A phenylalanine on a loop is the most distinctive residue of this site on the tRNA-binding domain of methionine--tRNA ligase from Haloquadratum walsbyi. Beside it lie a short strand, a loop rich in charged residues and several hydrophobic side chains. The binder is an 84-residue minibinder that meets this surface with its second and third helices.

Target sequence: EFEELDLRVAEIIETEPIEDADKLARIVVDLGIEQRQLVAGIRQLHDLDDLIGETVVIVANLEKAEIFGVESNGMLLAAGADADLLTTREDADPGTSIQ

Starting design: SNLSRKEKVEVLSEGLKEVARLLPGYKIMIDDSLESMAKDKAKDPEKVSDKYINSGISIIKQAVNHFLPGEERERQEKVLKLVQ

Co-folded model of the target and the binder:
């Protein structure tokens, strides 16, 4: 039985490339009441420093994973082959639910 | 499972290829994982790094628990049993 996805607005507060993974980055996001680390396949598609401060959408209820030795607790949502990051038009507050 | 490390890498790699086909959102992570395992396998198939194997297992677990339905989920559950 599939679990419903818990989609939340978040703000990127740290980014770091992952050693040995040419396409992956470690991303820390603010969810308002907590911060979370996740791994995202956006390293070659975005300037990681430019992402800091951006409002994004994450899946918040995935089980924790280990991706190239890095703990990942969420999934950053993006559209299409260029990984255009999902956002809100008015920079909704971190932690805001998506309905 | 009593599979050798080489056999586990082969089973895991085939499972990951299916997940990448079914769930495009995982394709980039899977491609890096498959490339890294293939580089290690070319040197010594019994010494493929745990980091890459663990990555592949984590991806398949997320796919099974959250995204794959029905028969696709069951196939990937069998992969997990064989490689863990």
């Amino acid at each position: 039985e599939f679990e419903e996805l818990d989609l939340r607005v978040a703000e990127i507060i740290e980014t770091e490339p992952i050693e040995d993974a040419d396409k992956l980055a470690r991303i820390v996001v603010d969810l308002g009441i907590e911060q979370r680390q996740l791994v995202a396949g956006i390293r070659q598609l975005h300037d990681l420093d430019d992402l800091i401060g951006e409002t994004v959408v994450i899946v918040a209820n995935l089980e924790k994973a280990e991706i190239f030795g890095v703990e990942s607790n969420g999934m950053l949502l993006a559209a299409g082959a260029d990984a255009d990051l999902l956002t809100t038009r008015e920079d909704a507050d971190p932690g805001t639910s998506i309905q | 499972s009593n599979l050798s490390r080489k056999e586990k890498v082969e089973v895991l790699s085939e499972g990951l290829k299916e997940v990448a086909r079914l769930l495009p959102g995982y394709k980039i992570m899977i491609d890096d994982s498959l490339e890294s395992m293939a580089k290690d396998k070319a040197k010594d198939p019994e010494k493929v790094s745990d980091k890459y194997i663990n990555s592949g297992i984590s991806i398949i677990k997320q796919a099974v628990n959250h995204f794959l339905p029905g028969e696709e989920r069951e196939r990937q559950e069998k992969v997990l049993k064989l490689v863990q």

All structures and outcomes here are computed, and none has been confirmed by experiment. Each variant is made by editing the best design so far and is compared with it.

What happens when S55I puts a branched hydrophobic side chain on the binder's third helix? The edit is predicted to be deleterious and is dropped. S55 rests against target I67 and hydrogen-bonds to the backbone of target F68. Isoleucine keeps the packing but has no hydroxyl, so the cost probably comes from leaving that backbone group without its partner.

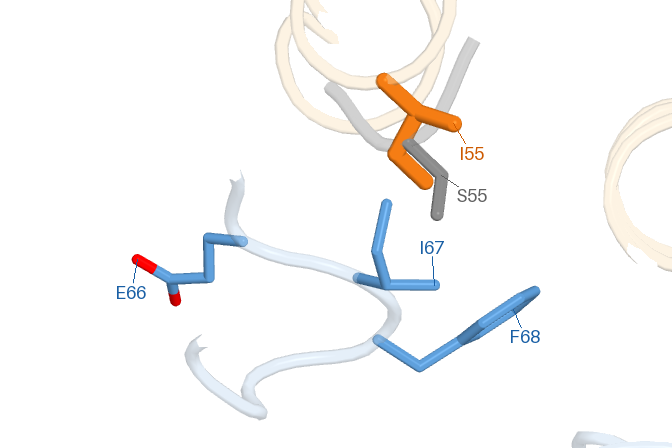
S55I beside target E66, I67 and F68, with the old side chain in gray, the new one in orange and the target's residues in blue. In every panel, a dashed line is a polar contact in that particular model; only those that persist from model to model count as bonds in the text.

Does I59L, which only moves a side-chain branch on the third helix, make a difference? It is predicted to be beneficial and is carried forward. I59 only grazes target I67, whereas leucine packs against it. Branching farther from the backbone may help it reach the target's strand in this design.

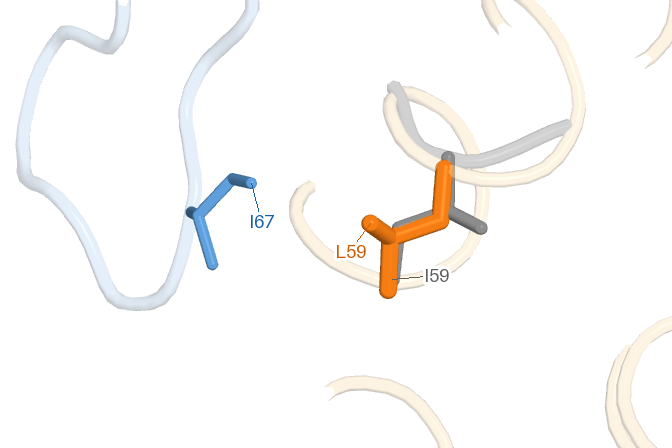
I59L beside target I67.

How does H66K, near the end of the third helix, fare? The prediction is neutral, so histidine stays. Lysine preserves the contact with target L62 and adds target N61, while binder N65 loses its hydrogen bond to target E63. The gains and losses may simply cancel.

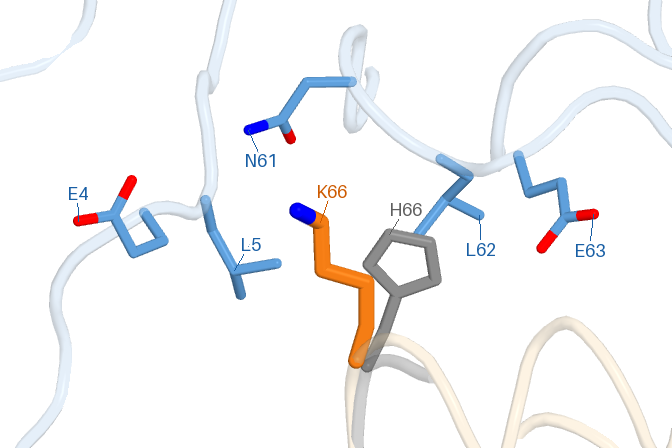
H66K with target E4, L5, N61, L62 and E63.

And H66V at the same position? Valine is predicted to be deleterious and is set aside. It still touches target L62, so the local contacts do not explain the result. Elsewhere, binder L59 parts from target I67 and binder K51 from target G69, which suggests that a short, branched residue seats the helix less well than histidine or lysine.

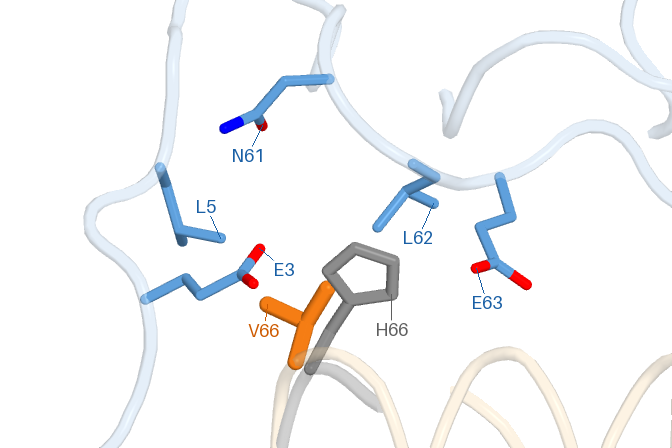
H66V with target E3, L5, N61, L62 and E63.

What follows from K51V+Y52F, early in the third helix? The pair is predicted to be strongly deleterious and is not kept. Valine still meets target F68 but gives up lysine's salt bridge to target D20 and its contact with target G69. F52 no longer holds steadily against target F68 as tyrosine did. Losing the charge pair is a plausible cause, though the edits are not separated here.

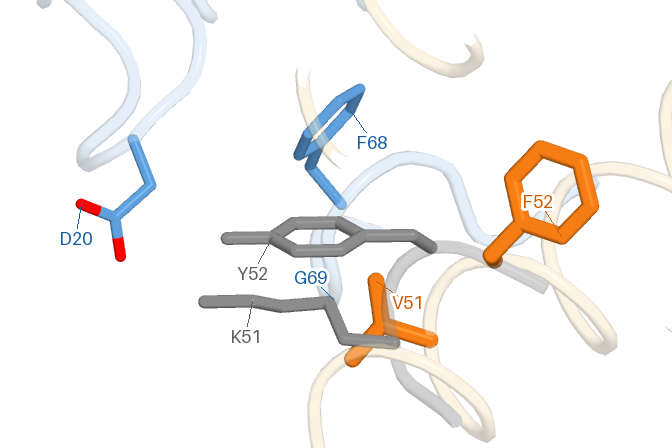
K51V+Y52F with target D20, F68 and G69.

What about Y52D+H66S, which places small polar residues toward both ends of that helix? This variant is discarded, with a strongly deleterious predicted effect. Y52 leaned on target F68 and H66 on target L62, and their replacements scarcely reach those partners. Less cover for these hydrophobic side chains probably matters, but either edit could be responsible.

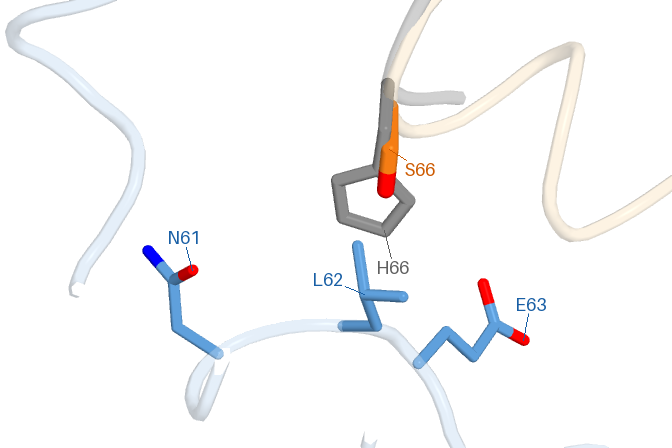
H66S with target N61, L62 and E63.

How does the design respond to I28L+K61Y, with an edit on each contacting helix? The predicted effect is neutral, and neither is retained. Leucine lies against target K23 and G41 just as isoleucine did. Tyrosine packs and hydrogen-bonds with target E63, which lysine hardly touched, but binder Q62 loses its bond to that residue's backbone, perhaps offsetting the gain.

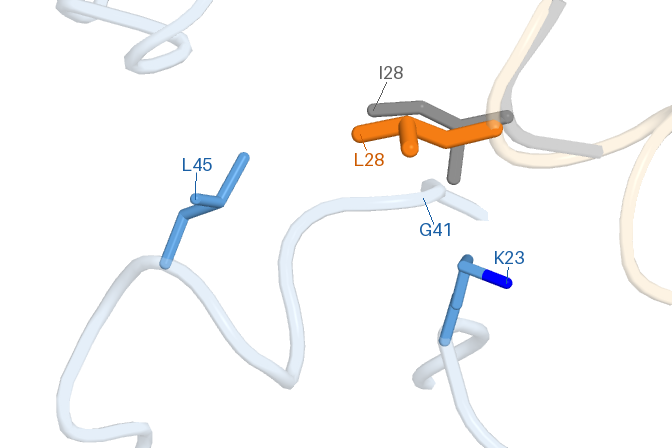
I28L with target K23, G41 and L45.

What do the third-helix edits N54H+F67M do? They are predicted to be strongly deleterious and are dropped. Beforehand, N54 only brushes target E66, while F67 nestles among target L5, L62 and M75. Removing the ring from this hydrophobic patch is the likelier cause. However, the edits come together, and the variant cannot be placed reliably on the target, so its new contacts are unknown.

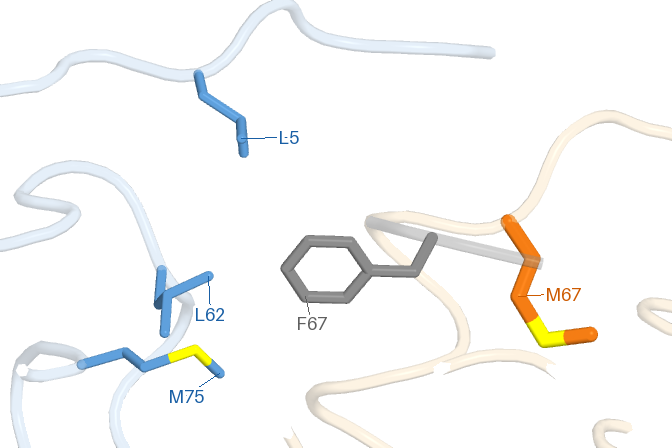
F67M with target L5, L62 and M75.

Where does S36K+N65A, on the second and third helices, leave the design? The pair is predicted to be slightly beneficial, and both edits join I59L. Lysine keeps serine's contact with target F68, hydrogen-bonds to the backbone of target D20 and forms a salt bridge with target D22. Alanine surrenders asparagine's hydrogen bond to target E63. A positive charge plausibly suits the acidic loop, although neither edit is tested alone.

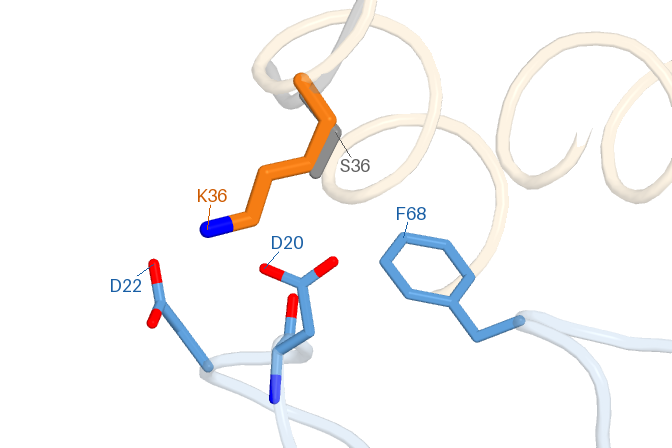
S36K with target D20, D22 and F68.

What is the effect of D32Y on the second helix? Tyrosine is predicted to be strongly deleterious, so aspartate remains. The ring keeps the backbone hydrogen bonds to target D22 and K23 and adds packing with target D22 and L24. Yet binder I28 loses its contact with target K23, and binder E35 its salt bridge to that lysine. The extra bulk seems to gain contacts at its neighbors' expense.

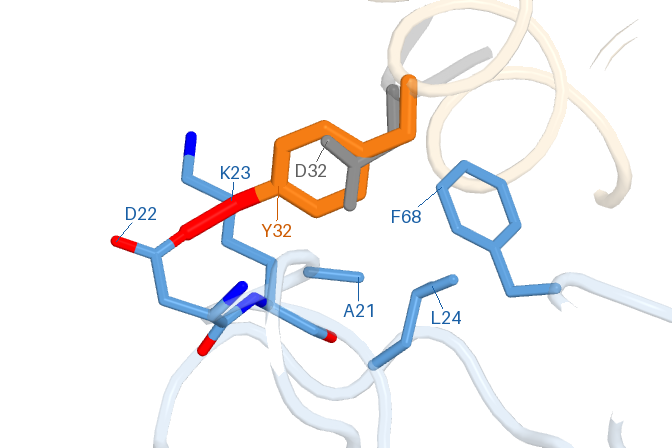
D32Y with target A21, D22, K23, L24 and F68.

Does it matter if Q62E turns an amide on the third helix into an acid? The predicted result is strongly deleterious, and the edit is rejected. Glutamate still lies against target L62, but the hydrogen bond to the backbone of target E63 disappears, as does the one from binder S55 to target F68. Glutamine can donate a hydrogen to a backbone carbonyl and charged glutamate cannot, which likely explains the difference.

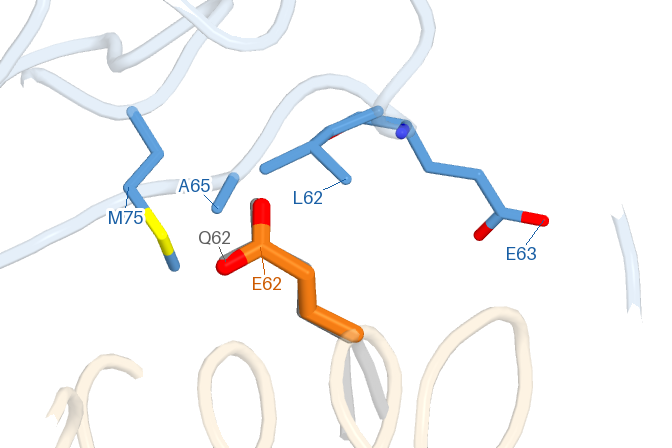
Q62E with target L62, E63, A65 and M75.

What comes of enlarging two third-helix residues with S58R+A65Y? The variant is predicted to be strongly deleterious and goes no further. Binder S58 had fitted against target A65 and E66, bonding to the latter's backbone, while binder A65 had little contact with target E63. No dependable arrangement of the complex emerges afterward, so crowding by either new side chain is only a guess.

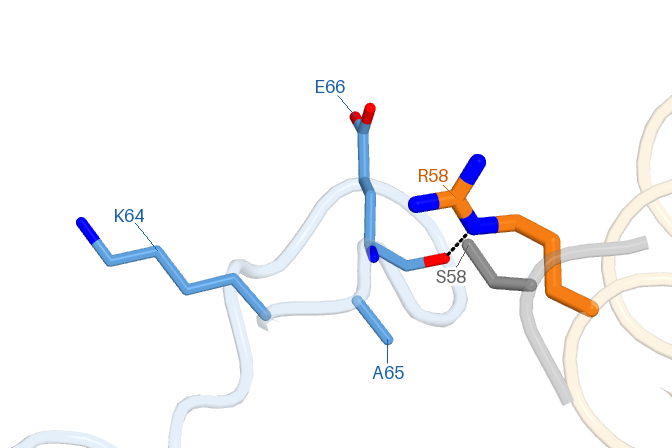
S58R with target K64, A65 and E66.

How does S58N do on its own? It is neutral in the prediction, and serine stays. Asparagine loses serine's packing with target A65 and E66 but preserves the hydrogen bond to the backbone of target E66. That bond may be the main job of this position.

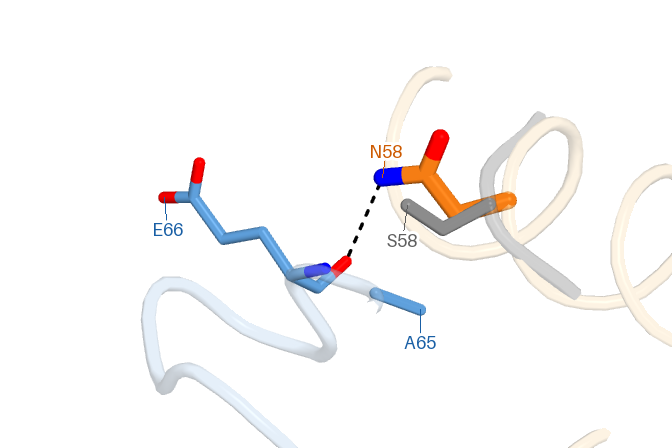
S58N with target A65 and E66.

What happens when S33V replaces a small polar residue on the second helix? The edit is predicted to be beneficial and enters the best design so far. Serine hardly reaches target F68, whereas valine presses against it, probably giving the ring a better nonpolar partner. Nearby, binder D32 gains packing with target D22 and L24, and binder K36 with target A21.

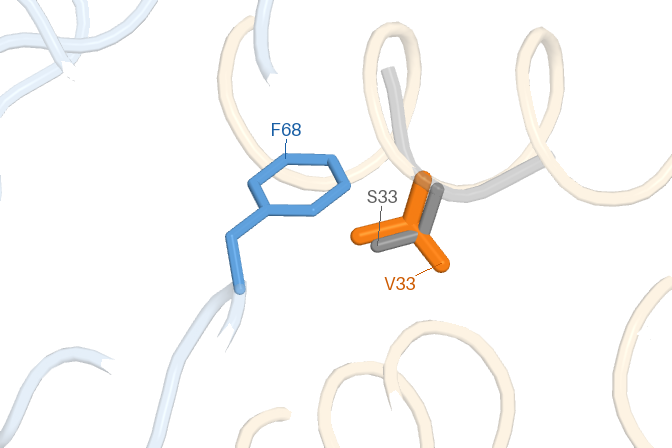
S33V beside target F68.

Do the conservative second-helix edits D32E+M37L change anything? Together they are predicted to be neutral and are left behind. Glutamate maintains the backbone bonds to target D22 and K23, and neither residue at binder position 37 has a lasting target contact. Binder K36 loses its salt bridge to target D22, which hints that this pairing is dispensable.

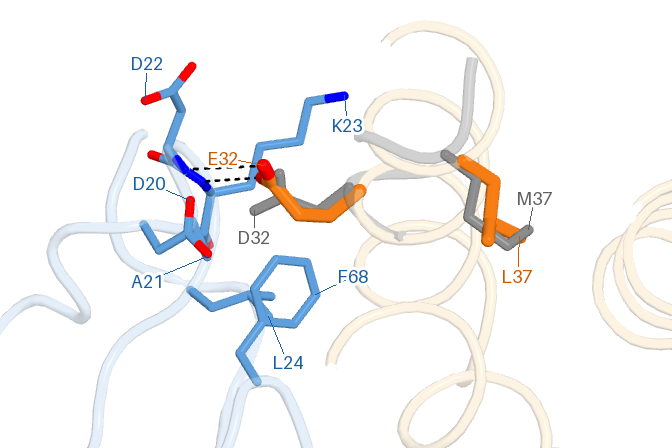
D32E+M37L with target D20, A21, D22, K23, L24 and F68.

What if D32N removes the charge instead? The prediction is again neutral, and aspartate is retained. Asparagine keeps the same backbone bonds and trades the close like charge with target D22 for a hydrogen bond. Meanwhile, binder E35 loses its salt bridge to target K23, and binder K36 switches its own from target D22 to D20. Fit and backbone bonding appear to count for more than charge at this position.

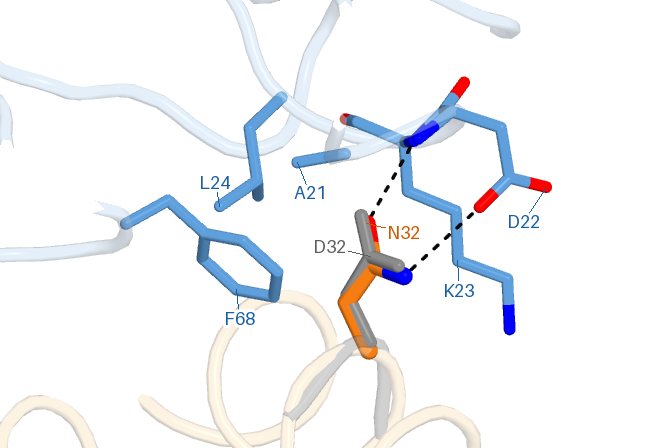
D32N with target A21, D22, K23, L24 and F68.

How does E35D+G70P, in the second helix and a loop, turn out? It is predicted to be neutral and is not adopted. The shorter acid still pairs with target K23 and no longer sits close to the like charge of target D22, so that repulsion is probably minor. Neither glycine nor proline at binder position 70 steadily engages the target.

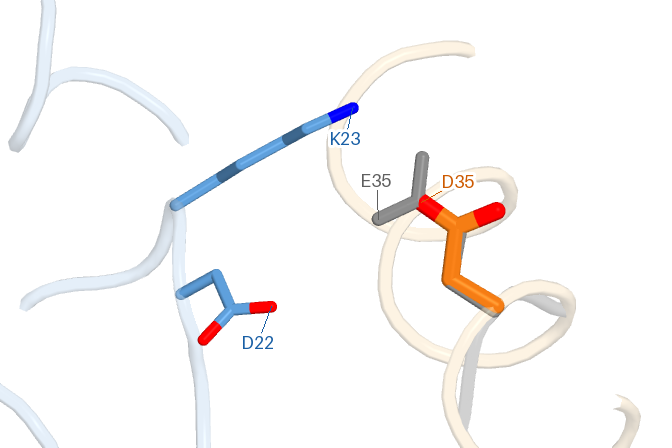
E35D with target D22 and K23.

What does K51W do on the third helix? Tryptophan is predicted to be strongly deleterious, so lysine stays. The ring keeps the contact with target F68 and adds target G69, but cannot form the salt bridge to target D20. K51V+Y52F loses the same bridge, supporting the inference that packing cannot replace a positive charge here.

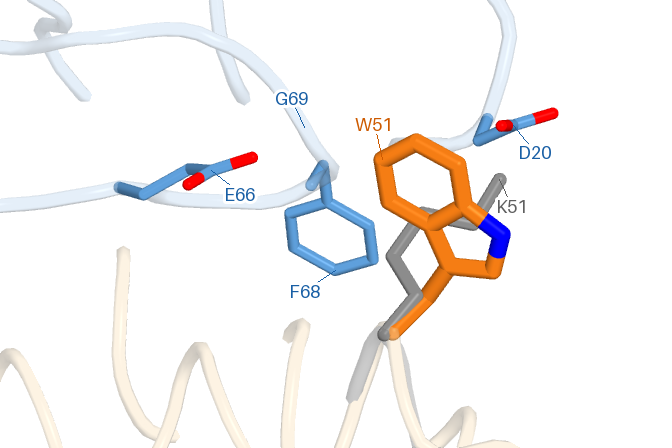
K51W with target D20, E66, F68 and G69.

What happens if L59I restores the starting residue at that third-helix position? The reversal is predicted to be neutral, and leucine remains. In this setting, both residues pack against target I67, and with isoleucine, binder M29 reaches it too while binder S55 loses that packing. Leucine's earlier advantage therefore seems to depend on the surrounding residues.

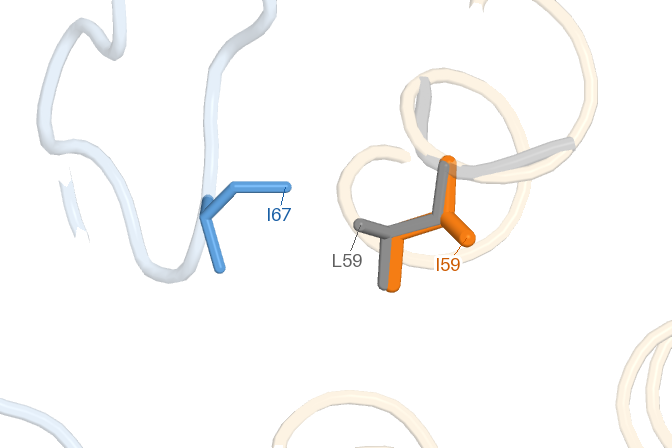
L59I beside target I67.

The best design overall carries S33V+S36K+I59L+N65A. Relative to the start, this combination is predicted to be strongly beneficial, and its interface is modelled with confidence.

Final design: SNLSRKEKVEVLSEGLKEVARLLPGYKIMIDDVLEKMAKDKAKDPEKVSDKYINSGISLIKQAVAHFLPGEERERQEKVLKLVQ

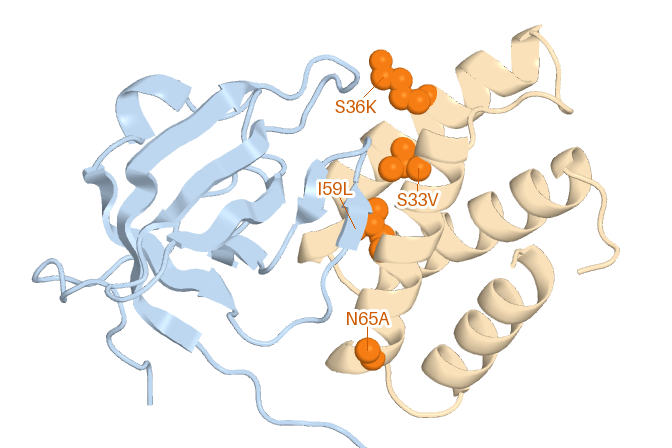
The whole final complex, with the target in pale blue, the binder in pale orange and the side chains that differ from the start as orange spheres.

The predictions favor a binder that surrounds target F68 with nonpolar surface, supplied here by V33, Y52 and the side chains of K36 and K51. They also favor keeping leucine or isoleucine at binder position 59 against target I67, and histidine or lysine rather than valine at binder position 66 against target L62. Binder F67 covers target L5, L62 and M75 and looks worth preserving, although the evidence for it and for Y52 comes only from paired edits.

Among the binder's polar residues, the predictions favor those that hydrogen-bond to the target's backbone: serine at 55, serine or asparagine at 58, glutamine at 62, and a modestly sized acid or amide at 32. Facing the target's acidic loop, they favor lysine at 51 and, more tentatively, at 36. They argue against a bulky ring at 32, a hydrophobic replacement at 51 or 55, an acid at 62, and large side chains at 58 and 65 together.